# Fitting a helical minibinder to an HPt domain

A small binder has to pay for the water it displaces. The site considered here, on a histidine-containing phosphotransfer (HPt) domain protein from Thiohalophilus, mixes nonpolar side chains and exposed backbone with charges of both signs. The problem is to cover that uneven surface without crowding it or stranding a polar group.

Target sequence: MAENSSSTDNRALLDKDQALEQAGGSESLARELFGMLLDDLPVLRQQLQQAIADDRADAMWDHAHKLYGSTVYCGVPALREAARAMEECIKQQNKAELTACFAQLAAEIERLLEQGPQLTEQLRRDE

Starting binder, 94 residues: HSSPEEKKLAEEFKEILEKAIIKLLRELNKLDGKYAGTGNEEEYEKEKKKILKKFEKIAKDYEKIVEKYFKNPKPKKQFQQLLELIRLIIIFKQ

This is the structural model for those sequences.
């Protein structure tokens, strides 16, 4: 078994430059997209958690893919990577790893939700 | 560089694209809320497909406008980025 190859991973919760670039340079659009992500995350987390508890592989994939898709345009590299890893875990059908993959994803969701108001403010245009 | 009229049109069109992106996401979120916990998966997918097809057509129409009317590379690149965002949302929300 390979030891955890990830050393200290300091991926940003919010990458402002990436968020702005993906929003065509619009701070107001980037802020709106980020706010929508924050609003969506609790439901997406619950749906995925329930699918895992029910051992429903199709539902697990559907919810994880929807969650990943919601992260790809918001400049949230830490959460995006956790969601990508969760998708890979589900795809490999490794039931022993599902709980650990979900715990890592849930931790990144909680980090983002806890810091959401501060991070949203970082997307304001400096006037 | 571009004329004052071209700059005004470019700013107005950018706002149109931004509003379309937000409207697409708001329509999808409203649909998700409407069907949450109902078990009506077939009706949900039918309505979702209608929303996605509507915005796919809007994106195609706006791409034609960009190609026909906007020659300055910098605003054109911004519009192309926003159109690609619409397409990305459509792909990942299917």
């Amino acid at each position: 078994m390979a030891e955890n190859s990830s050393s200290t991973d300091n991926r940003a919760l919010l990458d402002k430059d990436q968020a702005l670039e993906q929003a065509g340079g619009s701070e107001s659009l980037a802020r709106e997209l980020f706010g929508m992500l924050l609003d969506d995350l609790p439901v997406l987390r619950q749906q995925l958690q329930q699918a895992i508890a029910d051992d429903r592989a199709d539902a697990m994939w559907d919810h994880a893919h929807k969650l990943y898709g919601s992260t790809v345009y918001c400049g949230v590299p830490a959460l995006r990577e956790a969601a990508r890893a969760m998708e890979e875990c589900i795809k490999q059908q490794n039931k022993a790893e599902l709980t650990a993959c979900f715990a890592q994803l849930a931790a990144e969701i909680e980090r983002l939700l806890e810091q959401g108001p501060q991070l949203t403010e970082q997307l304001r245009r400096d006037e | 560089h571009s004329s004052p009229e071209e700059k005004k049109l470019a700013e107005e069109f950018k706002e149109i694209l931004e509003k379309a992106i937000i409207k697409l996401l708001r329509e999808l979120n409203k649909l998700d809320g409407k069907y949450a916990g109902t078990g009506n998966e077939e009706e949900y997918e039918k309505e979702k497909k209608k929303i996605l097809k509507k915005f796919e057509k809007i994106a195609k129409d706006y791409e034609k406008i960009v190609e026909k009317y906007f020659k300055n590379p910098k605003p054109k690149k911004q519009f192309q980025q926003l159109l690609e965002l619409i397409r990305l949302i459509i792909i990942f929300k299917q």

Every structure here is a model, and every effect on binding comes from calculation rather than measurement. Each round applies a few swaps to the best design so far and is judged against it.

## Helices 1 and 3 on the target surface

At the start, the binder's helix 1 lies across target Leu29, Glu32 and Met36, and its helix 3 runs from target Gly24 past Tyr73 and Val72 to His65.

Round 1 combines K14L, E18V and R26K, and is computed to be unfavorable. Binder Val18 still touches target Leu29 but cannot make the glutamate's hydrogen bond to Ser26. Binder Lys26 keeps the charge of arginine yet loses the salt bridge to target Glu32, perhaps because it is shorter. Position 14 only grazes the target either way. The swaps are dropped.

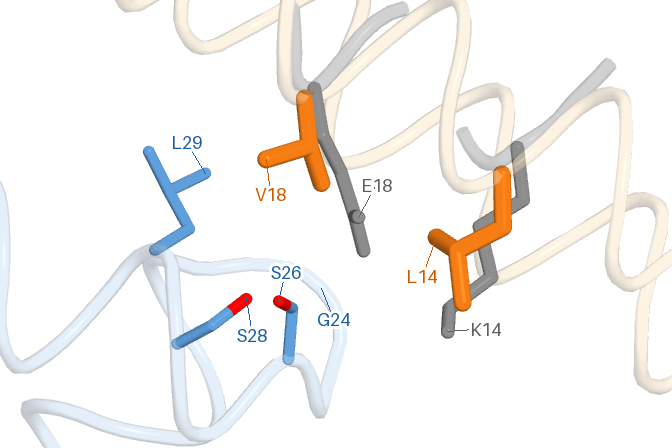
E18V and K14L near target Gly24, Ser26 and Leu29, with old side chains in gray, new ones in orange and target residues in blue. Dashes in these pictures mark polar contacts in a single prediction; the text goes by what most predictions agree on, which may be fewer bonds.

In round 2, Q78L and L88G are computed to be strongly unfavorable. Binder Leu78 rests against target Gly24, where glutamine hydrogen-bonded to the backbone. Binder Gly88 gains a backbone hydrogen bond to target Tyr73 but has no side chain to cover Val72. Glycine also tends to loosen a helix, which may add to the cost.

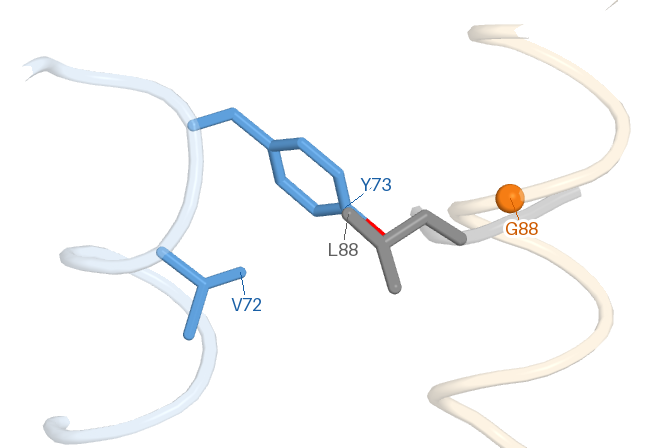
L88G beside target Val72 and Tyr73.

Round 3 brings L83A, F92H and K93R, a set computed to be favorable. Binder His92 keeps the phenylalanine's packing on target Tyr68, Gly69 and Val72, though not on His65. Binder Arg93 gives up the lysine's hydrogen bond to target Ser70 and sits near the like charge of Lys66. Position 83 has no steady contact. These contacts do not explain the gain, but all three swaps are carried forward.

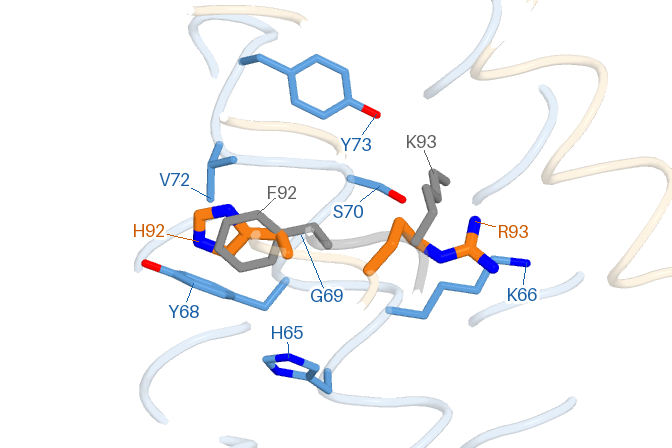
F92H and K93R with target His65, Lys66, Tyr68, Gly69, Ser70 and Val72.

The calculation finds E18K, R26H and L82A highly unfavorable in round 4. Binder Lys18 shifts its hydrogen bond from target Ser26 to Ser28, and binder His26 fails to pair with target Glu32. Binder Ala82 loses the leucine's hold on target Ala23 and Gly24. Both helices give something up, so no single swap can be blamed.

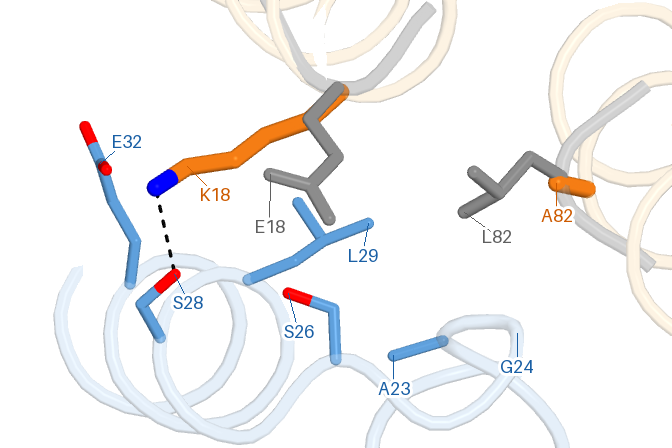
E18K and L82A near target Ala23, Gly24, Ser26, Ser28 and Leu29.

Round 5, with D32E, L82V and L88T, is also computed to be very unfavorable. Binder Glu32 touches target Lys66 without the salt bridge that aspartate made. Binder Val82 and Thr88 only brush the patches their leucines covered, target Ala23 and Gly24 for the first and Val72 for the second. Both new residues are shorter and branch next to the backbone, which probably suits neither the reach required nor the helix.

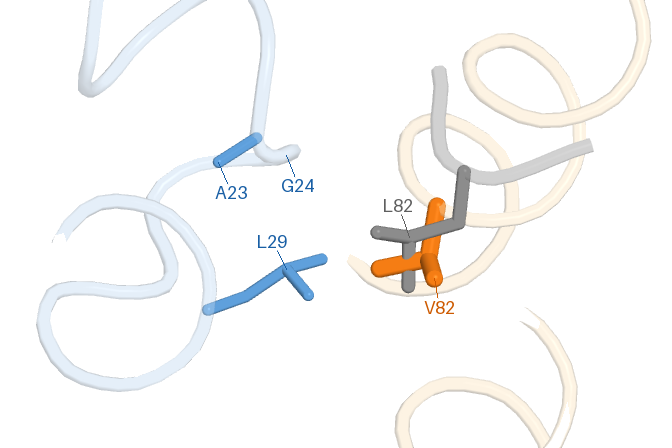
L82V against target Ala23, Gly24 and Leu29.

For L25A, R26A and L88T in round 6, the computed effect is heavily unfavorable. Binder Leu25 spans target Met36 and Tyr73, whereas alanine reaches only Met36. Binder Ala26 cannot form the salt bridge to target Glu32. Thr88 does pack on target Val72 this time, so lost contact there is not a sufficient explanation for both threonine results.

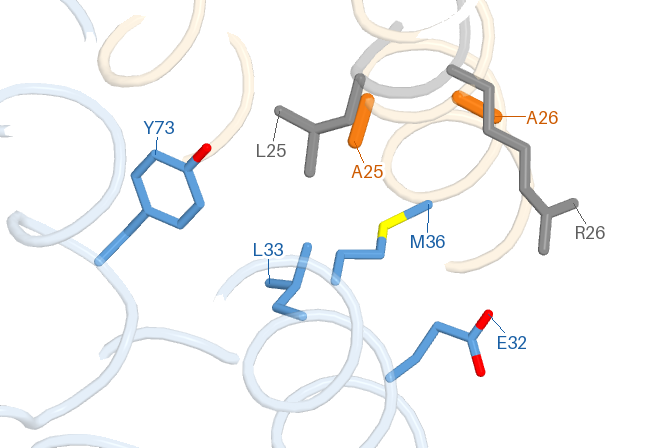
L25A and R26A facing target Glu32, Leu33, Met36 and Tyr73.

## The edge near target Asp62

Round 7 introduces A36E and E41R, which are computed to be favorable. Binder Glu41, on helix 2, lies close to target Asp62, acid against acid. Arginine turns that repulsion into a salt bridge. Binder Glu36, in the preceding loop, only skims target Gln47 and His63. The charge reversal is the likelier source of the gain, although it is not tested alone. Both swaps join the best design so far.

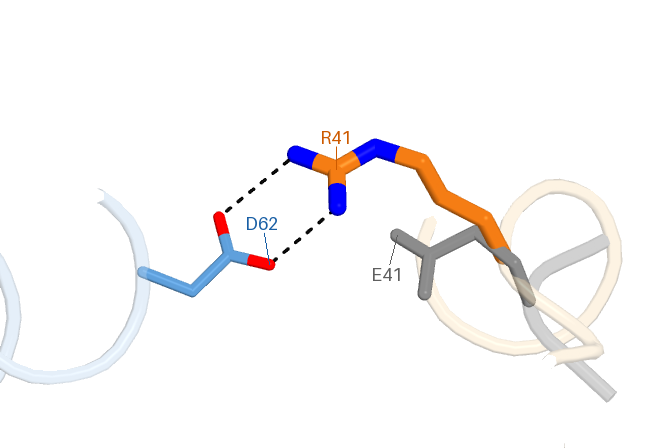
E41R opposite target Asp62.

## The contacts around target Ser26 and Val72

In round 8, E18Q, K71R and K76I are computed to be about neutral. Binder Gln18 loses the hydrogen bond to target Ser26 and makes only light contact with Ser26 and Leu29. Positions 71 and 76 have no steady target contact before or after. The hydrogen bond therefore looks dispensable, but with nothing gained the swaps are not kept.

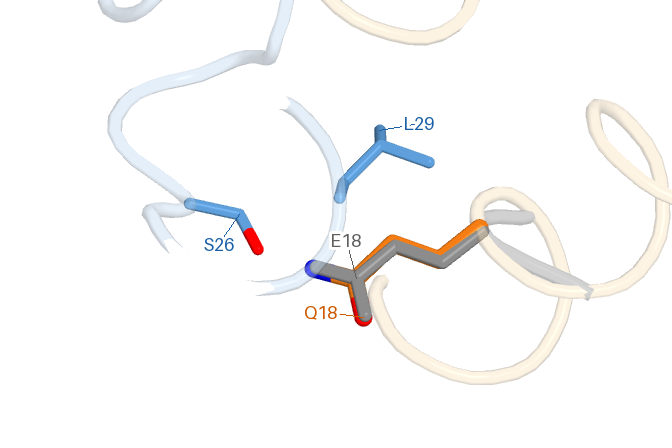
E18Q beside target Ser26 and Leu29.

E18L and Q81R, in round 9, come out of the calculation as unfavorable. Binder Leu18 packs on target Ser26 and Leu29. Binder Arg81 leaves target Gly24, where glutamine rested, and forms a salt bridge with target Glu21. A new ion pair is thus no guarantee of improvement. The cost may lie in that move or in covering a serine hydroxyl with a nonpolar group.

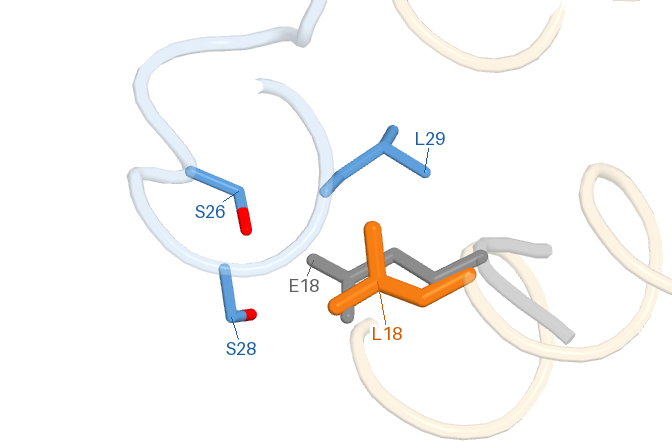
E18L with target Ser26, Ser28 and Leu29.

Round 10 pairs L88R with H92N and is computed to be unfavorable. Binder Leu88 packs on target Val72 and Tyr73, and His92 on Gly69 and Val72. The replacements hydrogen-bond to the target backbone, Arg88 at Val72 and Asn92 at Gly69, but neither packs on Val72. Bonds that water could also supply seem a poor trade for nonpolar cover.

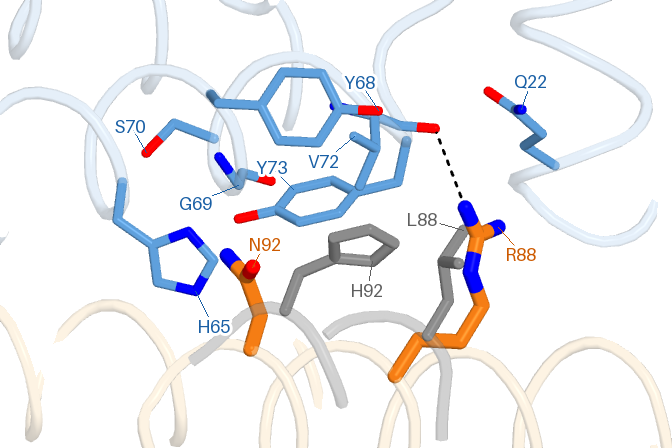
H92N and L88R around target Gly69, Val72 and Tyr73.

Little computed change follows from E18Q and Q80L in round 11. Binder Gln18 packs on target Leu29, again without bonding to Ser26, and position 80 stays clear of the target. This supports the view that position 18 can do without its negative charge. The best design so far stands.

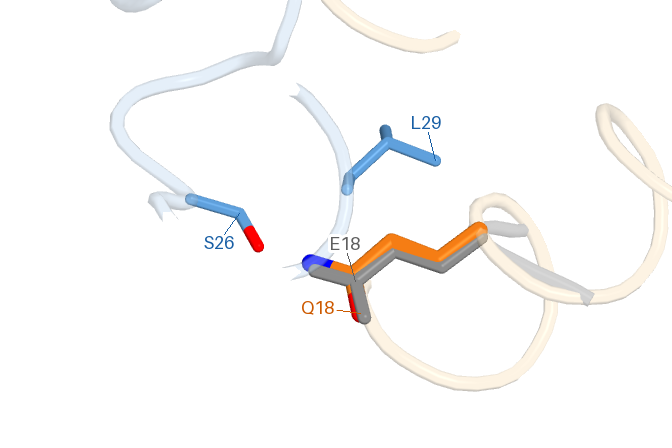
E18Q next to target Ser26 and Leu29.

Round 12 tries I21L and R93E, and the pair is computed to be unfavorable. Binder Leu21 meets target Leu29 just as isoleucine does. Glu93 might be expected to attract target Lys66, which Arg93 grazes, but it finds no steady partner. Meanwhile binder His92 gains hydrogen bonds to target His65, and both it and Leu88 let go of Val72. That rearrangement may account for the loss.

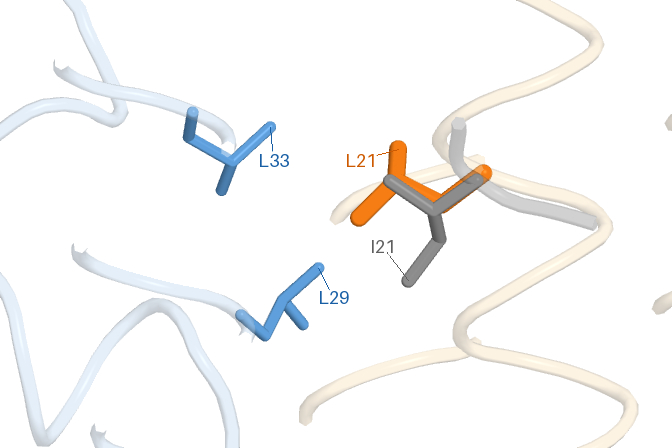
I21L against target Leu29 and Leu33.

With I89W and R93E in round 13, the computed result is severely unfavorable. Binder Trp89 packs on target Tyr73, as isoleucine does, and Glu93 again has no partner. Binder Leu88 and His92 once more lose target Val72, a pattern shared by both designs carrying R93E. The larger penalty here suggests that tryptophan is also too bulky for its place.

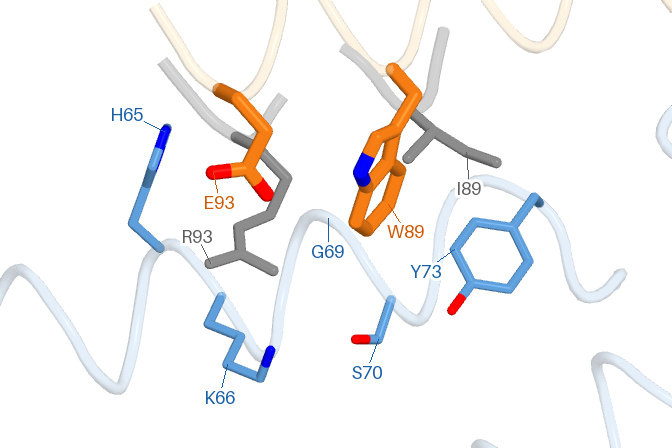
I89W and R93E near target Lys66, Gly69, Ser70 and Tyr73.

Round 14 makes E18Q, Q78E and Q81N, which are computed to leave binding much the same. Binder Gln18 keeps its contact with target Leu29. Binder Glu78 settles closer against target Gly24, while Asn81 trades packing on Gly24 for a hydrogen bond to the backbone of target Glu21. This edge appears to accept several polar arrangements, and the swaps are set aside.

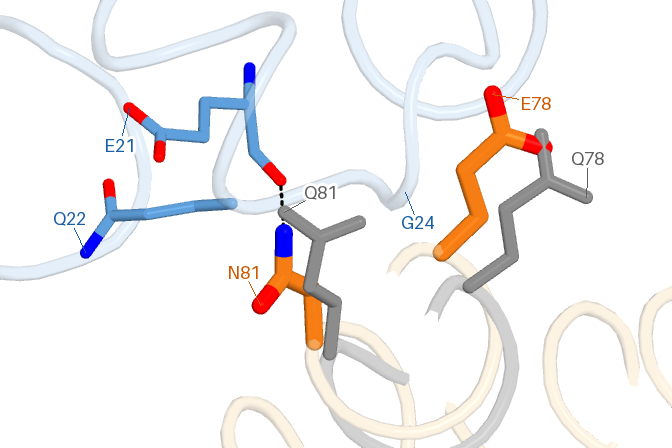
Q81N and Q78E by target Glu21, Gln22 and Gly24.

## The end of helix 1 and the adjoining loop

K14L and N29S are computed to be roughly neutral in round 15. Binder Leu14 loses the lysine's faint contact with target Ser26, and binder Ser29 loses the asparagine's hydrogen bond to target Asp40. Either these contacts are worth little, or new hydrogen bonds from binder Gln78 and Gln94 compensate. Neither swap is kept, though the result suggests that K14L was not the main problem in round 1.

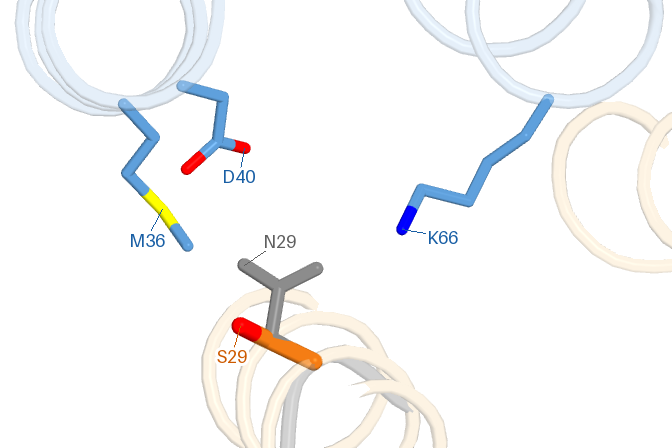
N29S near target Met36, Asp40 and Lys66.

In round 16, the calculation rates D32R and E36S as markedly unfavorable. Binder Arg32 hydrogen-bonds to target His63, but it places a positive charge against Lys66, where aspartate made a salt bridge. Binder Ser36 has no steady contact. Losing the ion pair is a plausible cause, and it fits round 5, where glutamate also failed to form it.

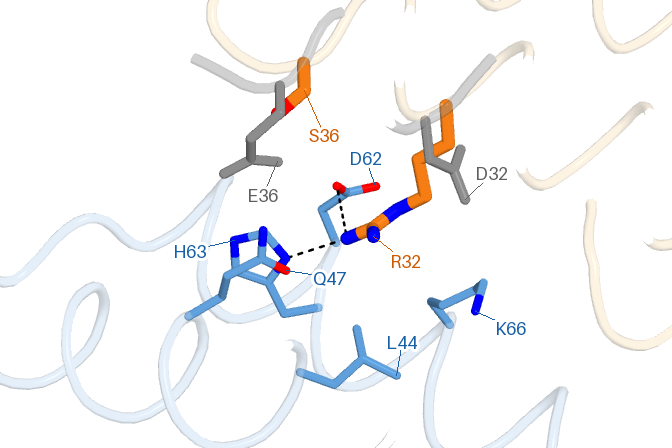
D32R and E36S with target Gln47, Asp62, His63 and Lys66.

Round 17 combines E36L and I89F, and is computed to be strongly unfavorable. Binder Leu36 makes more contact than glutamate, but with the polar target residues Asp62, His63 and Lys66, which it may shield from water. Binder Phe89 stays on target Tyr73, while binder Ile21 and Gln81 lose their packing. As with tryptophan, a ring at position 89 may push the surfaces out of register.

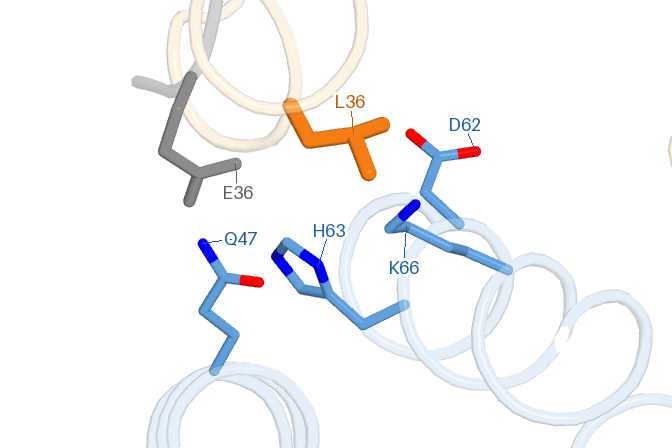
E36L among target Gln47, Asp62, His63 and Lys66.

## What the target asks of a binder

The best design overall comes from round 7 and carries A36E, E41R, L83A, F92H and K93R. It is computed to be far more favorable than the start, and its interface is predicted with confidence.

Final binder: HSSPEEKKLAEEFKEILEKAIIKLLRELNKLDGKYEGTGNREEYEKEKKKILKKFEKIAKDYEKIVEKYFKNPKPKKQFQQLAELIRLIIIHRQ

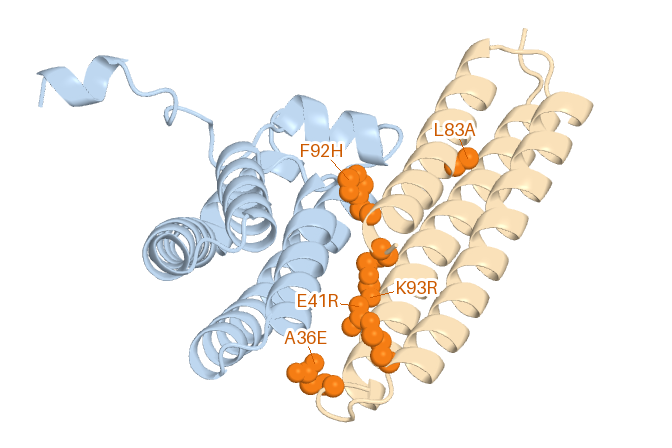
The whole final complex, with the target in pale blue, the binder in pale orange and side chains that differ from the start as orange spheres.

Because the swaps came in groups, lessons about single positions are inferences. The predictions favor a nonpolar core of medium-sized side chains. Binder Ile21 and Ile22 cover target Leu29, binder Leu25 spans target Met36 and Tyr73, and binder Leu82 covers target Ala23 and Gly24. Binder Leu85, Leu88, Ile89 and His92 close around target Val72 and Tyr73.

Around that core, the predictions favor charges matched in both sign and reach: binder Arg26 for target Glu32, binder Asp32 for target Lys66, and binder Arg41 for target Asp62. Position 18 accepts glutamate or glutamine, and positions 78 and 81 tolerate some polar substitutes.

The changes to avoid, on these predictions, are smaller residues at binder positions 25, 82 and 88, aromatic rings at 89, glutamate at 93, and anything that breaks those salt bridges. Extra hydrogen bonds are not computed to make up for uncovering target Val72.